# Single-residue mutations in a nanobody against an anti-sigma factor antagonist

The target is an anti-sigma factor antagonist from Eubacteriales, possibly one domain of the full protein.

Target sequence: MVYEVANGVLIYYLPEELDHYAADMLKRKTAHVFDEEEIRYLIFDFSKTQFMDSSGIGLITGRFRMVHDKGGCVYAVHVNETIDRILLMSGIYRILKKMDSLDAIKKEMVKGGYYE

Starting nanobody, with residues numbered sequentially along the chain: QVQLVETGGGLVQTGGSLRLSCKASGRTSDLLHMGWFRQAPGKERDFVAKINVVFLFTTYADSVKGRFTISRDNASNMVYLLMNNLKPEDTAVYYCAAEKIGGSGDFTEGDIDYWGQGTQVTVSS

Backbone model:
């Protein structure tokens, strides 16, 4: 499974290698979701991810632009040390919020009055 | 480790209803999905339904859509399968199943990290 979506929440289950092919596949498989549903919370799950290049950064920044105008939020979870360094050095944490778990994200969404 | 225990199986007439329960215990914070499979006599174990344990996204097999409802109590490690309008072809052993964080998320039989022992559901004509 590469993603789940409902109620304005989209979760990407990122693969072991988030390279050009993976990023392009994720973009194509989820393009219709943004046409059919207003996504306000976007979650990148790195639990399987061991490698990422600049294509992964492009995926995240591109998807951020798609939700930003609606006041949307973008989260990362299960970030290991290797991926954390890549995300930090890219400067992407200015738009991407690292969280400890999916449950932590849900608790934050409930406090904001969005999620039930 | 996670342990899964099913309850609620039994004998019911065609058109009847049953609710299965699954209690998860142990390191349940590691779970991504929980759900149900079933195995009819002489058949392979087939997917029935799954639920995302945090956001409660649900997915159903086509054969049970509109008749079965999977749910989870947000405050507990309990997952339920409400089975309405039961048919003889729903007769099977029903297994609770769980997939860990970091799995494929497809919830195929090969993706399952933890299985319950199963509970028998028999739907009589």
């Amino acid at each position: 499974m590469v993603y789940e979506v409902a109620n304005g929440v989209l979760i990407y289950y990122l693969p072991e290698e988030l390279d050009h092919y993976a990023a392009d596949m994720l973009k194509r498989k989820t393009a219709h979701v943004f046409d059919e549903e207003e996504i306000r919370y976007l979650i990148f799950d790195f639990s399987k991810t061991q490698f990422m290049d600049s294509s992964g950064i492009g995926l995240i920044t591109g998807r951020f632009r798609m939700v930003h105008d609606k006041g949307g939020c973008v989260y990362a979870v299960h970030v290991n040390e290797t991926i954390d360094r890549i995300l930090l050095m890219s400067g992407i944490y200015r738009i991407l919020k690292k969280m400890d778990s999916l449950d932590a994200i849900k608790k934050e969404m409930v406090k904001g009055g969005y999620y039930e | 480790q996670v342990q899964l225990v099913e309850t609620g199986g039994g004998l019911v007439q065609t058109g009847g209803s049953l609710r299965l329960s699954c209690k998860a215990s142990g390191r349940t914070s590691d779970l991504l999905h929980m759900g149900w499979f079933r195995q009819a006599p002489g058949k392979e174990r087939d997917f029935v339904a799954k639920i995302n344990v945090v956001f409660l996204f649900t997915t159903y097999a086509d054969s049970v859509k509109g008749r079965f409802t999977i749910s989870r109590d947000n405050a507990s490690n309990m997952v339920y399968l409400l089975m309405n309008n039961l048919k003889p072809e729903d007769t099977a052993v029903y297994y609770c199943a769980a997939e860990k964080i970091g799995g494929s998320g497809d919830f195929t039989e090969g993706d399952i990290d933890y299985w319950g022992q199963g509970t028998q559901v028999t739907v009589s004509s």

No binding was measured: the structures and the mutational effects described here are all the output of a structure prediction model.

## p.Gly102Ser

This mutation gives the CDR3 residue Gly102 a small hydroxyl side chain. Predicted binding is far weaker than for the parent sequence, which here is the starting nanobody. In the parent, Gly102 sits at the edge of the interface, only lightly touching the target's loop residues Ser47 and Lys48. The model cannot place the serine mutant reliably, so there are no new contacts to compare. Glycine allows backbone shapes that other residues resist, and the loop may depend on one of them.

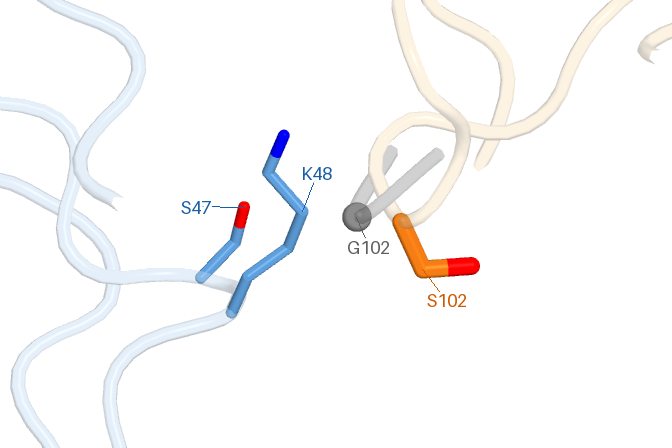
Close-up of p.Gly102Ser, with the old side chain in gray, the new one in orange and the target's Ser47 and Lys48 in blue. These views use one predicted model apiece and draw its polar contacts as dashes; the text follows the consensus of the predictions, so the two can differ.

## p.Gly102Asp

Here the same glycine becomes aspartate, a larger and negatively charged residue. The mutant scores far below the parent sequence in the prediction. Again the model settles on no trustworthy arrangement at the interface. The target's nearby Lys48 is positively charged, so a simple charge argument would have favored aspartate. The result fits better with the idea that this position tolerates no side chain, although that remains an inference.

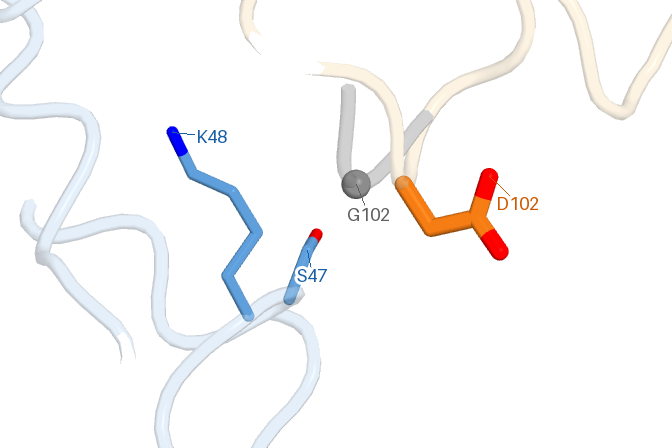
Close-up of p.Gly102Asp, with the target's Ser47 and Lys48.

## p.Phe57Ala

This mutation trims a large aromatic side chain in CDR2 to a single methyl group. The mutant comes out ahead of the parent sequence in the prediction and becomes the new parent. Phe57 lies against the target's strand residues Glu4, Val5, Ala6, Val9 and Ile11, whereas Ala57 keeps only the contact with Glu4. The contacts alone would suggest a loss, so they do not explain the gain. One possibility is that the bulky ring fits poorly despite all it touches.

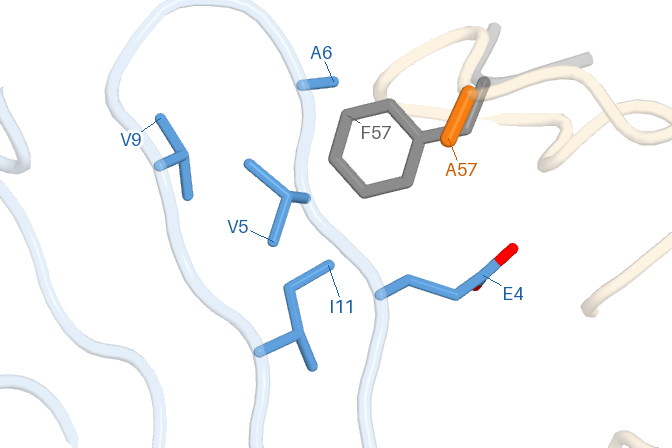
Close-up of p.Phe57Ala, with the target's Glu4, Val5, Ala6, Val9 and Ile11.

## p.Ser104Gln

In CDR3, Ser104 is exchanged for the longer, still uncharged glutamine. Predicted affinity stays about level with the parent sequence, which is carried forward unchanged. Ser104 meets the target's Met1 through a hydrogen bond between the two backbones, and Gln104 keeps it. Because that bond does not involve the side chain, it is reasonable that the exchange matters little.

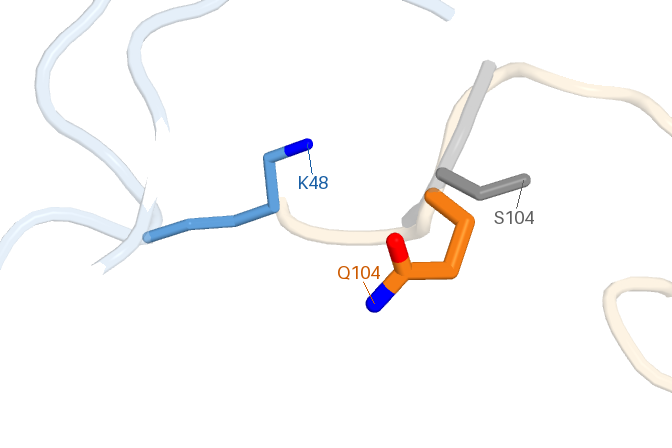
Close-up of p.Ser104Gln, with the target's Lys48.

## p.Gly103Ser

This mutation adds a small polar side chain at the CDR3 residue next to Gly102. It is predicted to boost binding, and the mutant becomes the parent sequence for what follows. Gly103 only grazes the target's Lys48, and Ser103 does the same. With no new contact to credit, the interface does not account for the gain. Serine is less flexible than glycine, so a steadier loop is one possible reason.

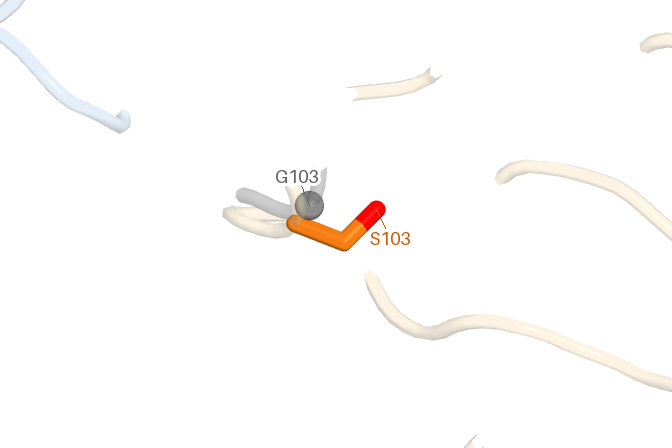
Close-up of p.Gly103Ser, where no target residue is close enough to be drawn.

## p.Ile101Val

Isoleucine at CDR3 position 101 is shortened by one carbon to valine. The mutant scores about the same as the parent sequence, which stays in place. Both side chains rest against the target's loop residue His78. Valine is also hydrophobic and only slightly smaller, which probably explains why the model sees little difference.

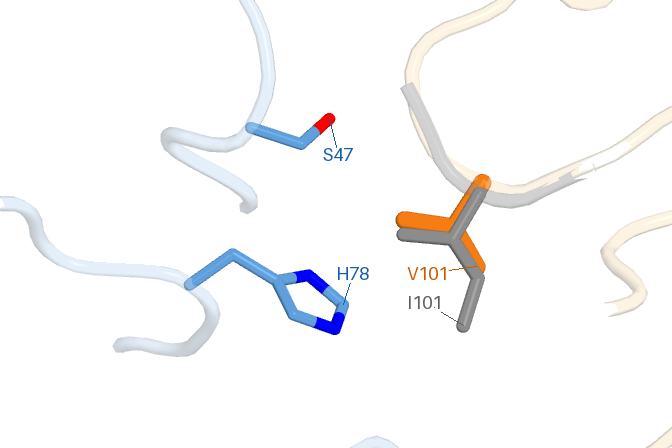
Close-up of p.Ile101Val, with the target's Ser47 and His78.

## p.Val54Gln

This CDR2 mutation replaces a compact hydrophobic side chain with a longer polar one. Predicted binding is far weaker, and the parent sequence is retained. Val54 lies against the target's helix residues Leu102, Asp103 and Lys106, and its backbone hydrogen-bonds to Lys106. Gln54 keeps that bond and the contacts with Leu102 and Asp103, but its side chain no longer covers Lys106. A polar group is probably a poor substitute for valine beside Leu102.

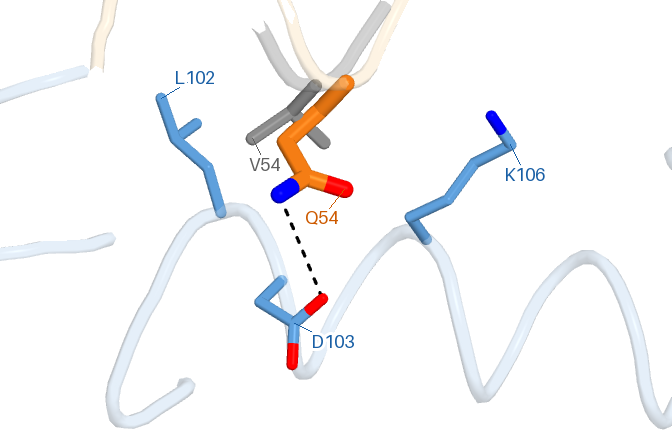
Close-up of p.Val54Gln, with the target's Leu102, Asp103 and Lys106.

## p.Asp106Glu

The negative charge at CDR3 position 106 is kept, but its side chain grows by one carbon. The mutation is predicted to diminish binding, so the parent sequence stands. The side chain of Asp106 hydrogen-bonds to the backbone of the target's Met1 and also rests against that residue. Glu106 loses both contacts and leans on the target's Val2 instead. The backbone hydrogen bond between Ser104 and Met1 disappears too. As the charge is unchanged, the extra length is the likely culprit.

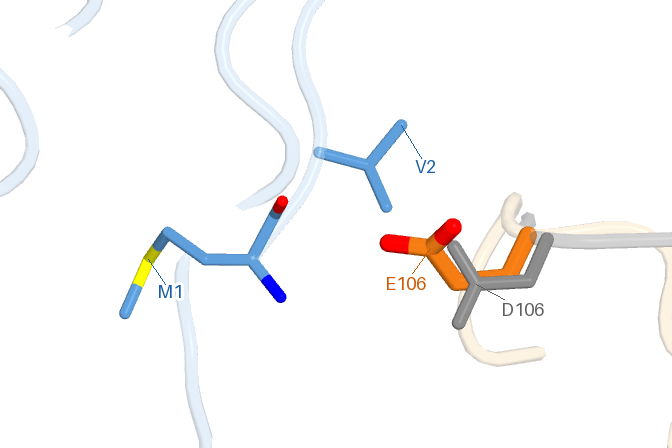
Close-up of p.Asp106Glu, with the target's Met1 and Val2.

## p.Ala57Phe

This mutation returns phenylalanine to CDR2 position 57, now in a background that carries Ser103. The mutant falls behind the parent sequence in the prediction, and Ala57 is kept. Phe57 regains the target's Val5, Ala6, Val9 and Ile11 in addition to Glu4, yet predicted affinity falls. This mirrors the earlier exchange at the same position: more contact does not mean a better score here, and the larger side chain may carry a cost that the contacts do not show.

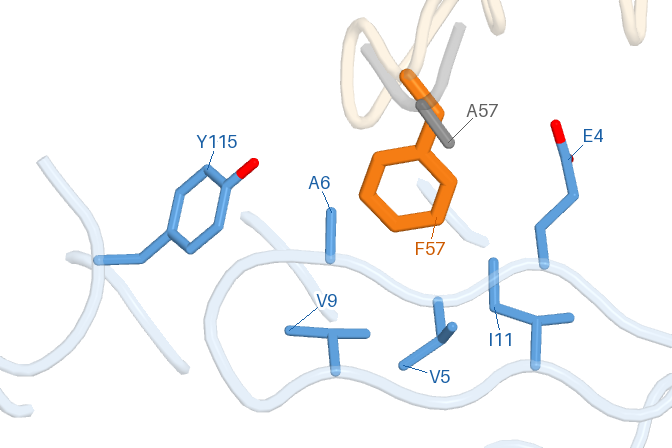
Close-up of p.Ala57Phe, with the target's Glu4, Val5, Ala6, Val9, Ile11 and Tyr115.

## p.His33Asn

In CDR1, His33 is replaced by asparagine, which is polar but smaller and has no aromatic ring. Predicted affinity falls sharply, and the parent sequence is unchanged. His33 both hydrogen-bonds to the target's Glu4 and lies against it. For Asn33 the model offers no dependable placement, so the fate of those contacts is unknown. Asparagine can also form hydrogen bonds, which suggests that the size or ring of histidine matters as well.

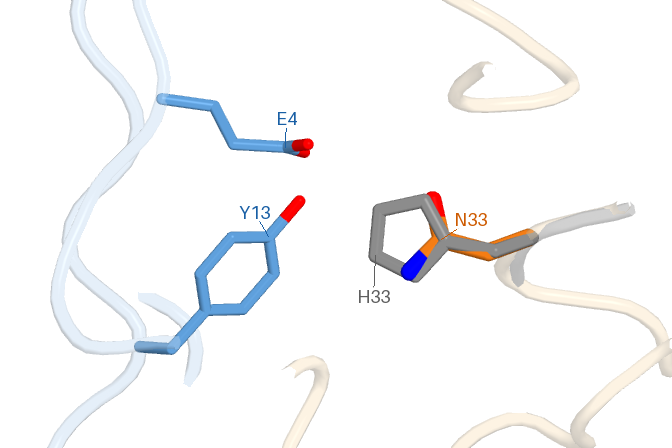
Close-up of p.His33Asn, with the target's Glu4 and Tyr13.

## p.Leu32Asp

This mutation puts a short, negatively charged side chain where CDR1 has a hydrophobic leucine. Predicted binding is weaker than for the parent sequence, which is kept. Leu32 rests against the ring of the target's Tyr13. Asp32 has only marginal contact with Tyr13 and with the helix residue Leu102. A small, charged group probably cannot replace the hydrophobic surface that leucine offers the tyrosine.

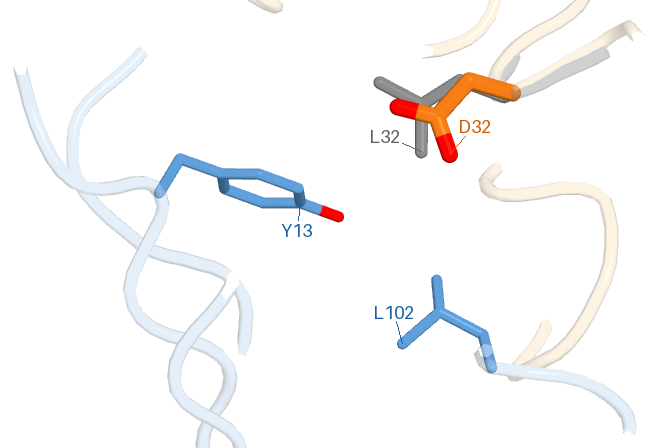
Close-up of p.Leu32Asp, with the target's Tyr13 and Leu102.

## p.Ser103Arg

Ser103 in CDR3 gives way to arginine, which is long and positively charged. The mutant and the parent sequence are nearly level in the prediction, and the parent is retained. Both residues make only slight contact with the target's Lys48. The added length finds no new partner, and because arginine and lysine carry like charges, no attraction between them is expected.

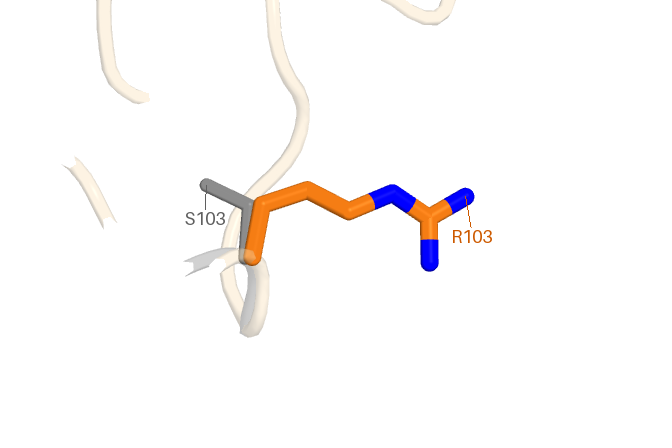
Close-up of p.Ser103Arg, where no target residue is close enough to be drawn.

## p.Phe55Trp

At CDR2 position 55, one aromatic residue is exchanged for a larger one. The mutant scores far below the parent sequence, which remains in use. Phe55 has the widest reach in the interface: it touches the target's Val9, Ile11, Ile43, Leu102, Lys106, Met109 and Tyr115, and its backbone hydrogen-bonds to Tyr115. The model cannot position the tryptophan mutant with any certainty. A site enclosed by so many residues may simply lack room for the bigger ring system.

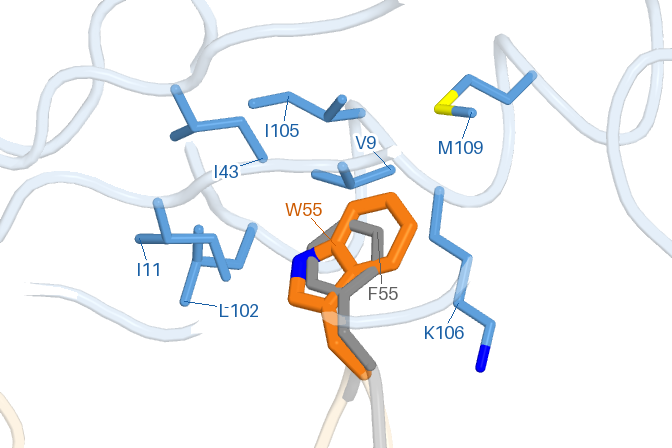
Close-up of p.Phe55Trp, with the target's Val9, Ile11, Ile43, Leu102, Ile105, Lys106 and Met109.

## p.Ile101Leu

Position 101 in CDR3 changes again, this time to leucine, which has the same atoms as isoleucine but branches farther from the backbone. Predicted binding is weaker, and Ile101 stays. Leu101 still lies against the target's His78, so the contacts do not explain the drop. Since size and hydrophobicity are nearly identical, the shape of the side chain is the likeliest difference.

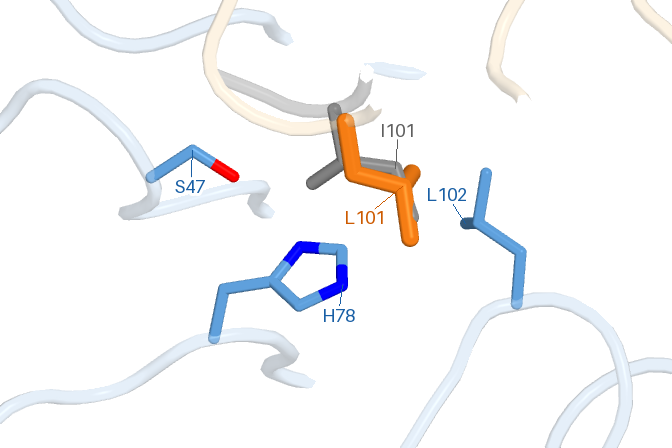
Close-up of p.Ile101Leu, with the target's Ser47, His78 and Leu102.

## p.Asn52Gln

This CDR2 mutation lengthens an amide side chain by one carbon. The mutant is predicted to bind more strongly than the parent sequence and replaces it. Asn52 hydrogen-bonds to the target's Glu4 and Tyr13. Gln52 shows neither bond and instead rests against Glu4. Losing two hydrogen bonds would not normally suggest an improvement, so the contacts leave this result unexplained.

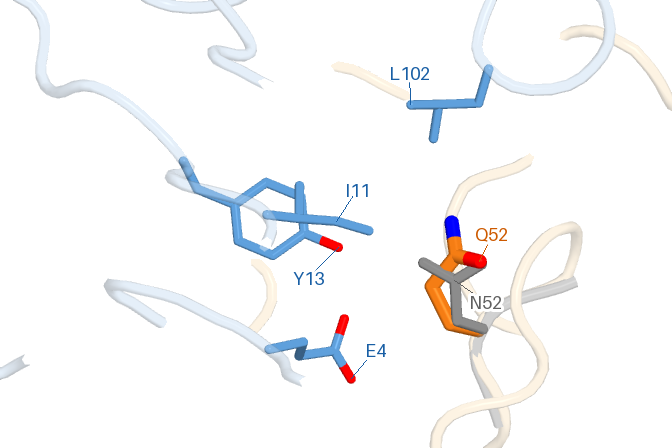
Close-up of p.Asn52Gln, with the target's Glu4, Ile11, Tyr13 and Leu102.

## p.Leu32Val

Leu32 in CDR1 is shortened to valine, which remains hydrophobic. The mutant scores far below the parent sequence, so Leu32 is kept. Where leucine rests firmly against the target's Tyr13, Val32 makes only slight contact. Hydrophobic character is therefore not enough in the prediction, and the side chain probably also needs leucine's reach.

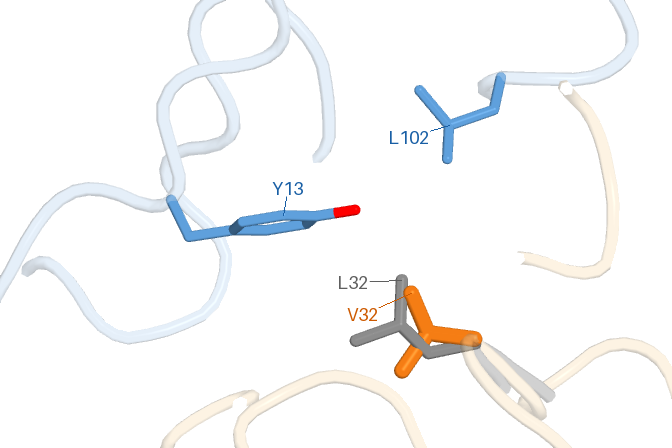
Close-up of p.Leu32Val, with the target's Tyr13 and Leu102.

## The final sequence

The best design overall combines p.Asn52Gln, p.Phe57Ala and p.Gly103Ser, and its predicted binding is far stronger than that of the starting nanobody.

Final nanobody sequence: QVQLVETGGGLVQTGGSLRLSCKASGRTSDLLHMGWFRQAPGKERDFVAKIQVVFLATTYADSVKGRFTISRDNASNMVYLLMNNLKPEDTAVYYCAAEKIGSSGDFTEGDIDYWGQGTQVTVSS

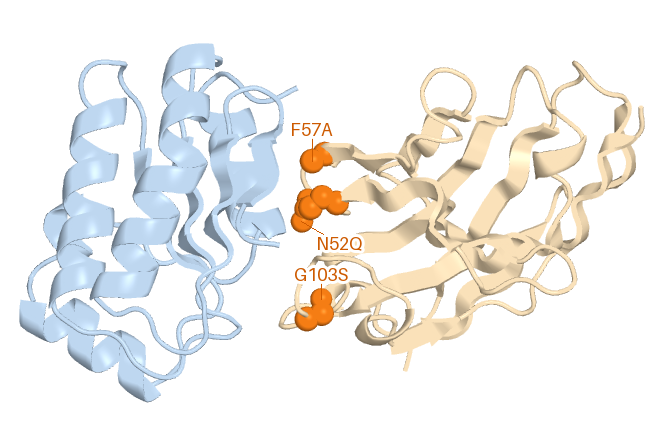
The whole final complex, with the target in pale blue, the nanobody in pale orange and the side chains that differ from the start shown as orange spheres.

## What this target wants from a binder

The predictions favor a hydrophobic CDR2 centered on Phe55, which spans the target's strands and its C-terminal helix. Tryptophan is not tolerated there. Beside it, position 54 calls for a compact hydrophobic residue such as valine rather than glutamine. Position 57 favors small alanine over phenylalanine in both backgrounds tried, even though phenylalanine touches more of the target. Position 52 favors glutamine over asparagine, for reasons the contacts do not reveal.

In CDR1, the predictions favor leucine at position 32, facing Tyr13, over both a shorter hydrophobic residue and a charged one. They also favor histidine at position 33, next to Glu4, over asparagine.

In CDR3, Asp106 suits the target's Met1, and the longer glutamate does not. Position 101, against His78, accepts isoleucine or valine but not leucine. Gly102 is best left without a side chain. Position 103 favors serine over glycine, with arginine about equal to serine, while position 104 accepts serine or glutamine.

The broader lesson is to avoid judging a mutation by its number of contacts: at positions 52 and 57, the predictions favor the residue that appears to hold on to less.